The target is a CoA-binding protein from Eubacteriales, or possibly one domain of it.

Target sequence: MSSVTDFLDQRTLAVVGVSRSEKKFSHRLYKSLKKRGYNVFAVNPNTDSIDGEICYENLQSLPQKADGVVIVIPPDQTNKVVRDAVEAGVKHIWIQQGAESKEAIDFCTENQINVIHDQCVLMFAEPSFPHSFHRSILKVFGKLPK

The starting design is a 68-residue minibinder with two helices: DDDDDDDEERDARIERAYAREAALLARAFRRLARAGASPRELRRYRRSHRAYMGDFLDQQLDIRDYRQ

This is the structural model for those sequences.
């Protein structure tokens, strides 16, 4: 089983950095995961709600533990979120392209977290053309995580 | 002034990330062509490439604009 498959087999996800604005990538990411059938919590300390549903301040305030966390915030803020996730018992973390830091990735590895980075979760969770075709090409060149 | 300098650094990082990703995909295209991919397959790749790079840029801009 690949790290990606293990992540996608989880049921409850939290997305950290979801924007209220429907035009923003992070909002589309959140909506896509919900449409795929995941139980998805939005986490963003700057807003109380997303699409009429509760948006949580942090991972600690979630009404239940998330199985996996998707991070789509600036790298300098990713380090704290990763530490918070590990403290909350999260075992699967997906750090979106542009959100990575070496420190955050190393911390995940050191704590036996299933960490995925340098990849977009929508390439795998929303497998329609053109994303499914593009994903196949990236596999050939070893871009996708194991 | 400090804010302007930070914005320039963030934009430069995005430009480098975009260029790096585009270069990876250009290499993938060349490998497909050398491997004998048909003109139809190469056109599909180019369409997929444009869509992917659009989403990639949107993601970088959203991350840049995130407010605490």
């Amino acid at each position: 089983m690949s790290s990606v498959t293990d992540f996608l087999d989880q049921r409850t996800l939290a997305v950290v950095g979801v924007s209220r604005s429907e035009k923003k990538f992070s909002h589309r990411l959140y909506k896509s995961l919900k449409k795929r059938g995941y139980n998805v919590f939005a986490v963003n300390p700057n807003t109380d709600s997303i699409d009429g549903e509760i948006c949580y301040e942090n991972l600690q305030s979630l009404p239940q533990k998330a199985d996996g966390v998707v991070i789509v915030i600036p790298p300098d803020q990713t380090n704290k979120v990763v530490r918070d996730a590990v403290e909350a018992g999260v075992k699967h973390i997906w750090i979106q392209q542009g959100a990575e830091s070496k420190e955050a990735i190393d911390f995940c590895t050191e704590n036996q977290i299933n960490v995925i980075h340098d990849q977009c979760v929508l390439m795998f969770a929303e497998p329609s053309f053109p994303h499914s075709f593009h994903r196949s090409i990236l596999k050939v060149f070893g871009k996708l995580p194991k | 002034d400090d804010d302007d300098d930070d914005d320039e650094e963030r934009d430069a990082r995005i430009e480098r990330a975009y260029a790096r990703e585009a270069a990876l995909l250009a290499r993938a295209f060349r490998r497909l062509a050398r491997a004998g991919a048909s003109p139809r397959e190469l056109r599909r790749y180019r369409r997929s490439h444009r869509a992917y790079m659009g989403d990639f840029l949107d993601q970088q801009l959203d991350i840049r604009d995130y407010r605490q």

The site runs from a largely hydrophobic helical patch (target F133, H134, I137, F141), past target F25, R28, Q96 and Q97, to the loop around target I73. All structures and binding effects here, however believable, are computed rather than measured. Mutations always refer to the binder, and each mutant builds on the best design so far.

## Mutant 1

Could L25->H/Y45->F cost the binder some of its grip?

Result: No, the predicted grip tightens, and both mutations are kept. On the first helix, L25 packed against target H134 and L138; histidine instead hydrogen-bonds to H134 and rests on F133 and I137. On the second, F45 keeps tyrosine's contact with target I137 and adds F133. Either ring could be responsible.

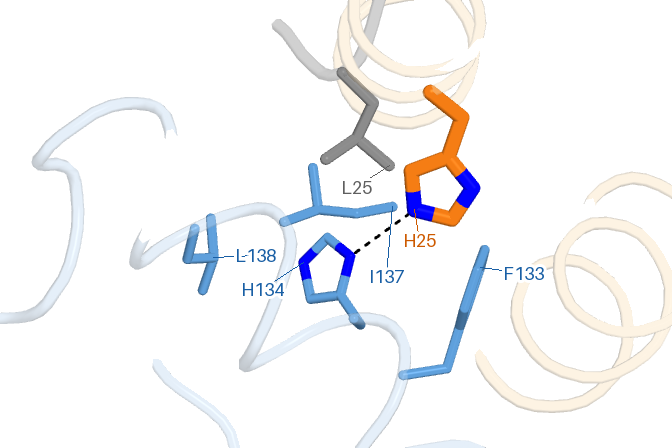
L25->H beside target F133, H134 and I137, with the old side chain gray, the new one orange and target residues blue. These views use one predicted model apiece and draw its polar contacts as dashes; the description keeps to bonds found in a majority of the models.

## Mutant 2

Is L24->N/H25->L/Q68->N worse at binding than the best design so far?

Result: Yes, it is predicted to be much worse. Binder L24 lay against target I137, F141 and K143, whereas polar asparagine only grazes K143. Leucine at 25 gives up the hydrogen bond to target H134, and the terminal N68 leaves target P45. The first-helix losses probably matter most.

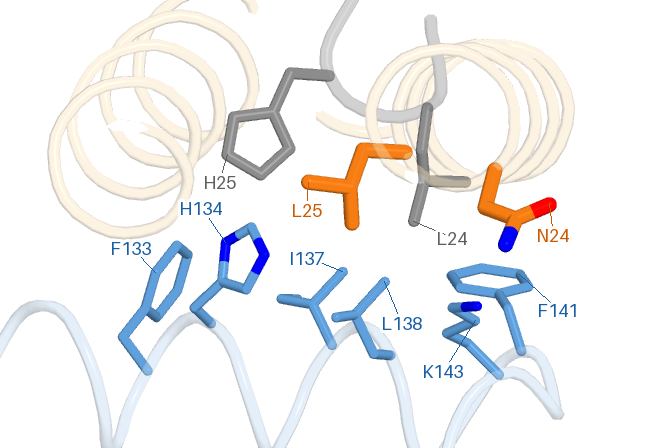
H25->L and L24->N near target H134, I137, F141 and K143.

## Mutant 3

Suppose you might order E21->L/A51->R/Y52->F. Does it bind better or worse?

Result: Worse; predicted binding drops. Binder E21 and Y52 both hydrogen-bonded to target H134, which neither replacement side chain can do, a plausible cause. R51 simply touches target F129, as alanine did.

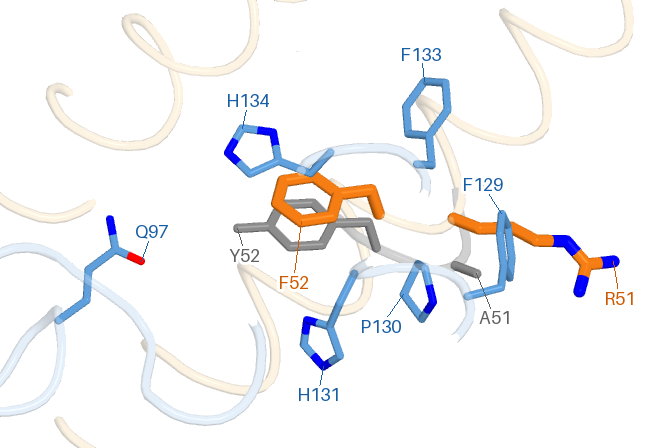
Y52->F and A51->R near target F129, P130 and H134.

## Mutant 4

Could R10->Q/H25->F/E41->Q loosen the binder's hold?

Result: Yes, the modelled hold loosens sharply. Q10 loses arginine's salt bridge to target D76, and F25 keeps none of histidine's steady contacts, suggesting that a ring alone is insufficient there. Position 41 has no lasting target contact either way.

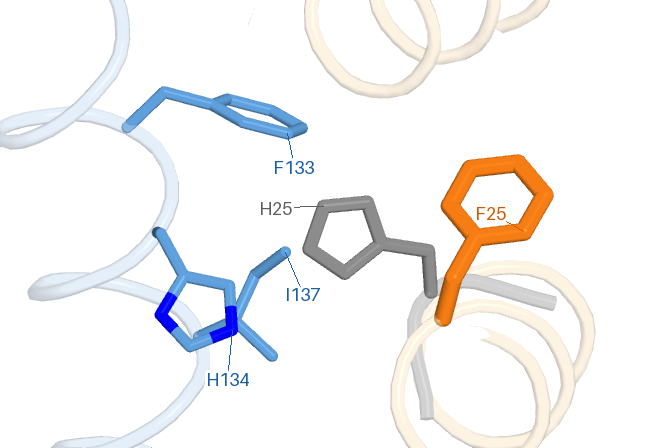
H25->F beside target F133, H134 and I137.

## Mutant 5

Is A28->H/R31->L/Y52->A a weaker binder than the best design so far?

Result: Yes, far weaker in prediction, with no reliable bound arrangement. Binder A28 sat against target I137 and F141, R31 against V140, and Y52 against P130 and H134. Histidine may crowd the first spot while alanine leaves the last empty.

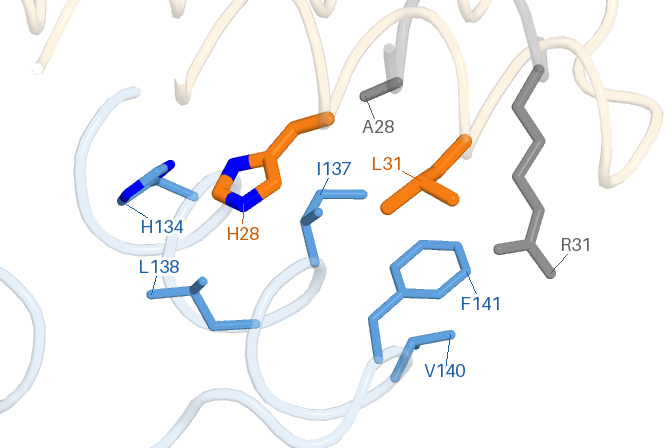
A28->H and R31->L near target I137, V140 and F141.

## Mutant 6

If you ordered D5->E/H49->S/D55->E, should you expect better or worse binding?

Result: Neither; predicted binding is about the same, and the mutant is set aside. E55 preserves the salt bridge to target R28, trading contacts with F25 and H131 for P130. S49 touches target F133 as histidine did, and position 5 stays off the interface.

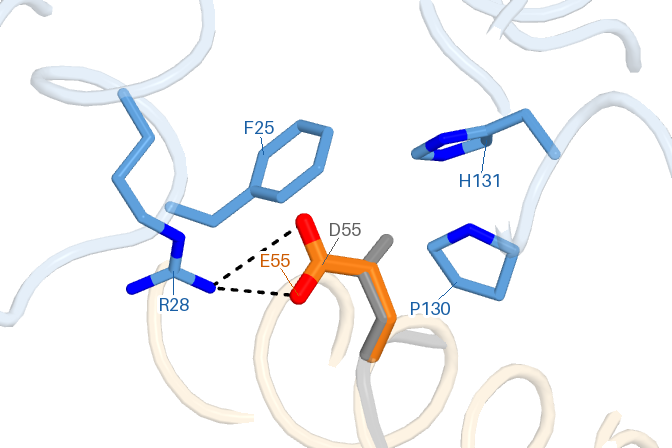
D55->E among target F25, R28, P130 and H131.

## Mutant 7

Could Y52->A/Q59->L/I63->A cost the binder some grip?

Result: Yes, the computed grip weakens greatly, and the binder's placement becomes uncertain. The mutations remove the ring against target P130 and H134, the amide bonded to Q96, and much of the side chain packed on V72, I73, P74 and G98. Their separate costs are unknown.

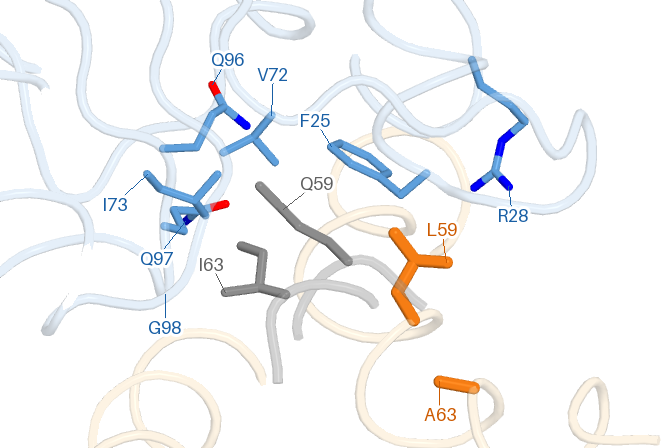
Q59->L and I63->A near target V72, I73 and Q96, with the mutant laid onto the earlier design's pose.

## Mutant 8

Does D55->E/Q59->E/D62->N bind worse than the best design so far?

Result: No, it is predicted to bind better, and all three mutations carry forward. E55 retains the salt bridge to target R28. E59 hydrogen-bonds to both target Q96 and Q97, where glutamine bonded only to Q96. N62 trades a salt bridge to target K24 and a backbone bond to F25 for hydrogen bonds to S26. Since mutant 6 included D55->E without gain, these new bonds are the likelier explanation.

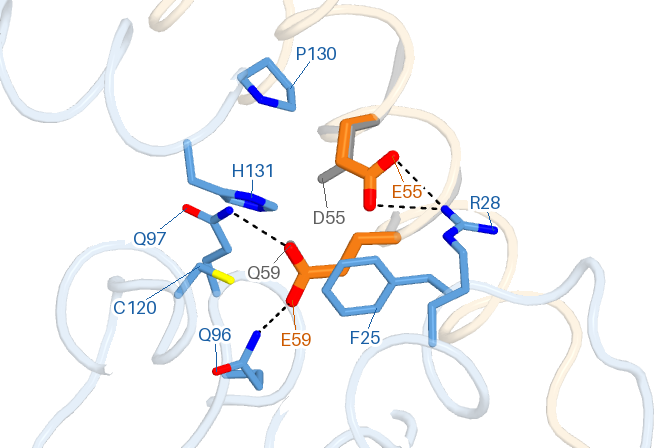
D55->E and Q59->E near target F25, R28, Q96 and Q97.

## Mutant 9

You are considering L24->M/A51->V/Y52->H. Is its binding better or worse?

Result: Worse; predicted binding falls steeply, and no dependable complex emerges. Binder L24 covered target I137 and F141, A51 touched F129 and P130, and Y52 lay on P130, H131 and H134. Branched valine may fit poorly, or histidine may fill too little of tyrosine's space.

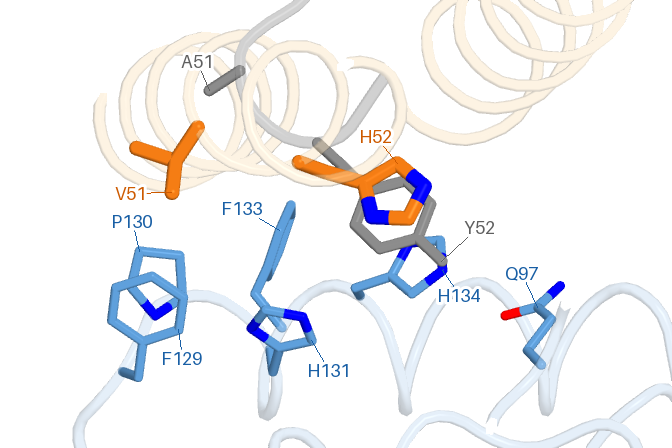
Y52->H and A51->V near target F129, P130, H131 and H134.

## Mutant 10

Could H49->Y/Y52->F/Y66->L weaken the grip?

Result: Yes, the predicted grip loosens a great deal. Y49 still meets target F133, but F52 loses target H131. In the binder's tail, L66 keeps target G17, I73 and P74 while losing Q77 and a hydrogen bond to N44. As in mutant 3, replacing Y52 is a suspect.

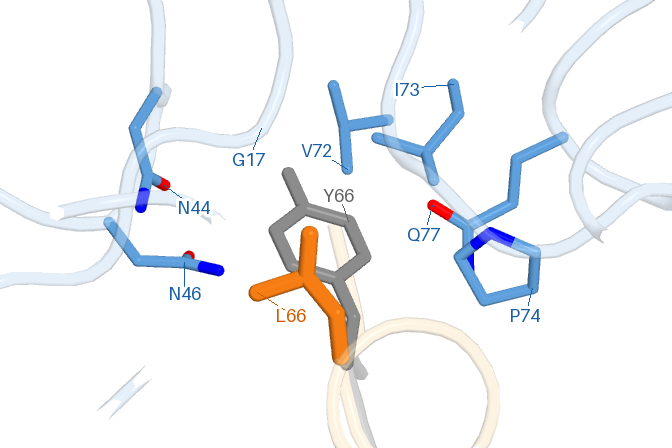
Y66->L near target G17, N44, I73, P74 and Q77.

## Mutant 11

Is E21->V/H49->S/Y66->H worse at binding than the best design so far?

Result: No, it is computed to be better, so all three mutations stay. V21 gives up the hydrogen bond to target H134, S49 still touches F133, and H66 keeps G17, I73 and P74 but loses N44 and Q77. These contacts do not explain the gain, though they suggest neither lost hydrogen bond is essential.

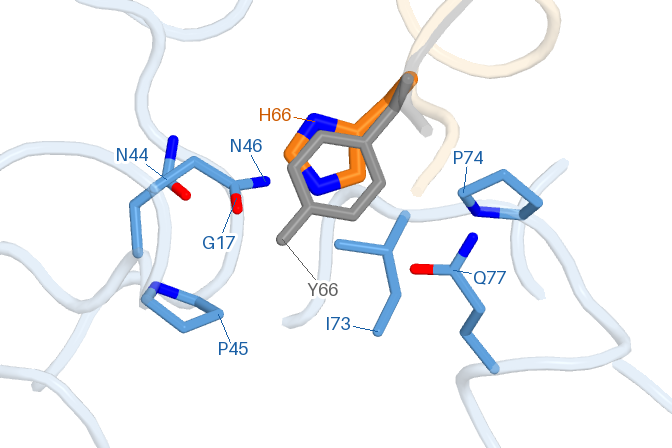
Y66->H near target G17, N44, I73, P74 and Q77.

## Mutant 12

Before ordering V21->W/E59->D, should you expect stronger or weaker binding?

Result: Weaker; modelled binding drops. Valine only brushed target H134, while tryptophan packs on H134 and L138. The shorter D59 keeps its hydrogen bonds but stops packing on target Q97, and binder N62 loses its bond to the target S26 backbone. Added bulk or shortened reach may disturb the fit.

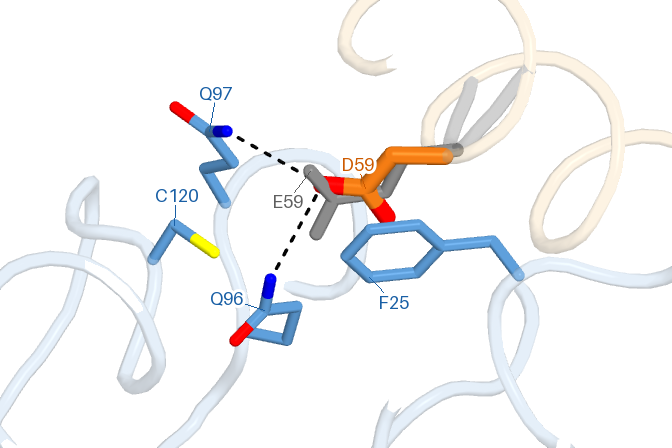
E59->D beside target F25, Q96 and Q97.

## Mutant 13

Could F56->H/H66->Y cost the binder some of its hold?

Result: No, the predicted hold stays much as before, and neither mutation is adopted. H56 largely loses phenylalanine's packing on target Q97, while Y66 regains Q77 and the hydrogen bond to N44. The effects may be small or may cancel.

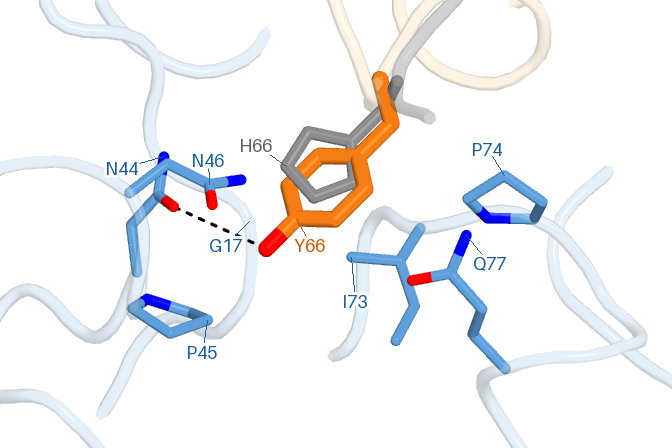
H66->Y near target G17, N44, I73, P74 and Q77.

## Mutant 14

Is D7->T/S48->N/H66->Y a poorer binder than the best design so far?

Result: No, it is predicted to be roughly equivalent and is not kept. Position 7 makes no steady contact, and N48 touches target F129 and F133 as serine did. Y66 again bonds to target N44 without a net gain, suggesting either ring serves.

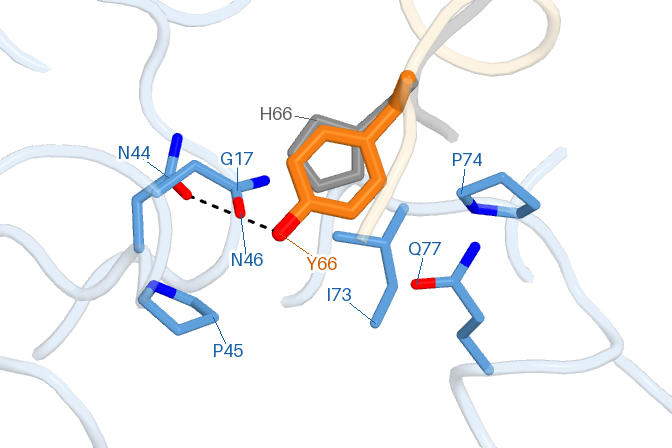
H66->Y beside target N44, I73, P74 and Q77.

## Mutant 15

You could order L24->F/E55->K/E59->Q. Does it bind better or worse?

Result: Much worse, by prediction. F24 extends leucine's contacts to target H134 and L138. However, K55 loses the salt bridge to target R28, whose positive charge may now repel it, and Q59 loses the bonds to Q96 and Q97. These polar losses likely outweigh any extra packing.

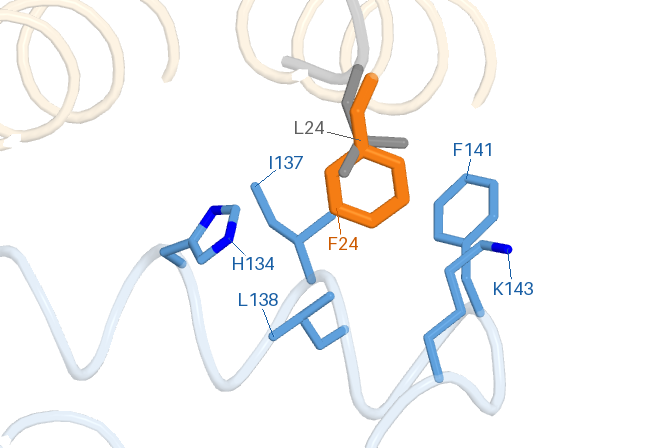
L24->F against target H134, I137, L138, F141 and K143.

## Mutant 16

Could I63->M/R64->Y loosen the binder's grip?

Result: Yes, the computed grip loosens. M63 keeps isoleucine's contacts with target V72, I73, G98 and A99 and adds Q96. Y64 packs on target P74 and P75, where arginine only skimmed P74. Yet binder H66 loses target G17 and I73, so the new side chains may displace the tail.

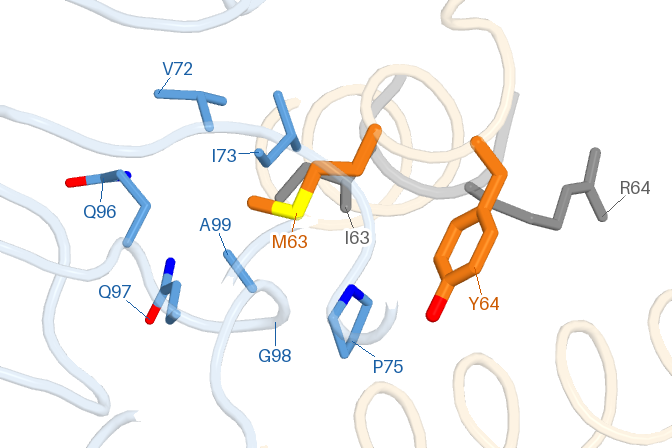
I63->M and R64->Y near target V72, I73, P75 and Q96.

## What the target wants

The best design is mutant 11, which also carries the mutations of mutants 1 and 8 and is predicted to bind far better than the start.

Final sequence: DDDDDDDEERDARIERAYARVAALHARAFRRLARAGASPRELRRFRRSSRAYMGEFLDEQLNIRDHRQ

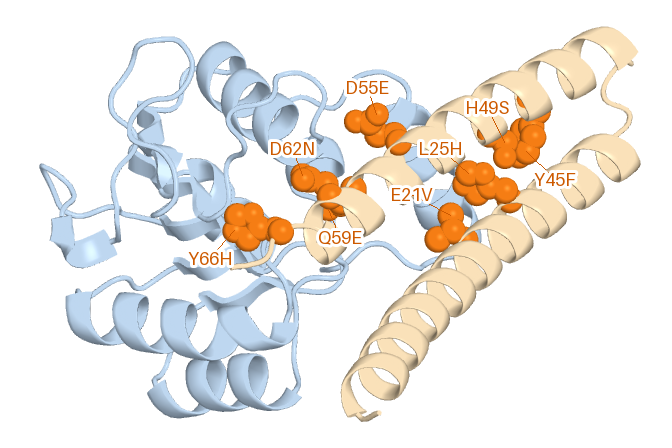
The final complex, with the target pale blue, the binder pale orange and side chains that differ from the start as orange spheres.

Because mutations came in groups, preferences at single positions are inferences. Against the target's hydrophobic helix, the predictions favor binder L24, a small A28 and aromatic F45, with H25 hydrogen-bonding to target H134. They also favor tyrosine at binder 52, against target P130, H131 and H134: every mutant replacing it fared worse.

Along the polar stretch, they favor an acid at binder 55 for target R28, glutamate at 59 for Q96 and Q97, and asparagine at 62 for S26. At the far end, they favor binder I63 against target V72 and I73, with histidine or tyrosine at 66.

They argue against a positive charge at binder 55, purely hydrophobic replacements for H25, and bulk added at 21 or 64 merely to touch more of the target.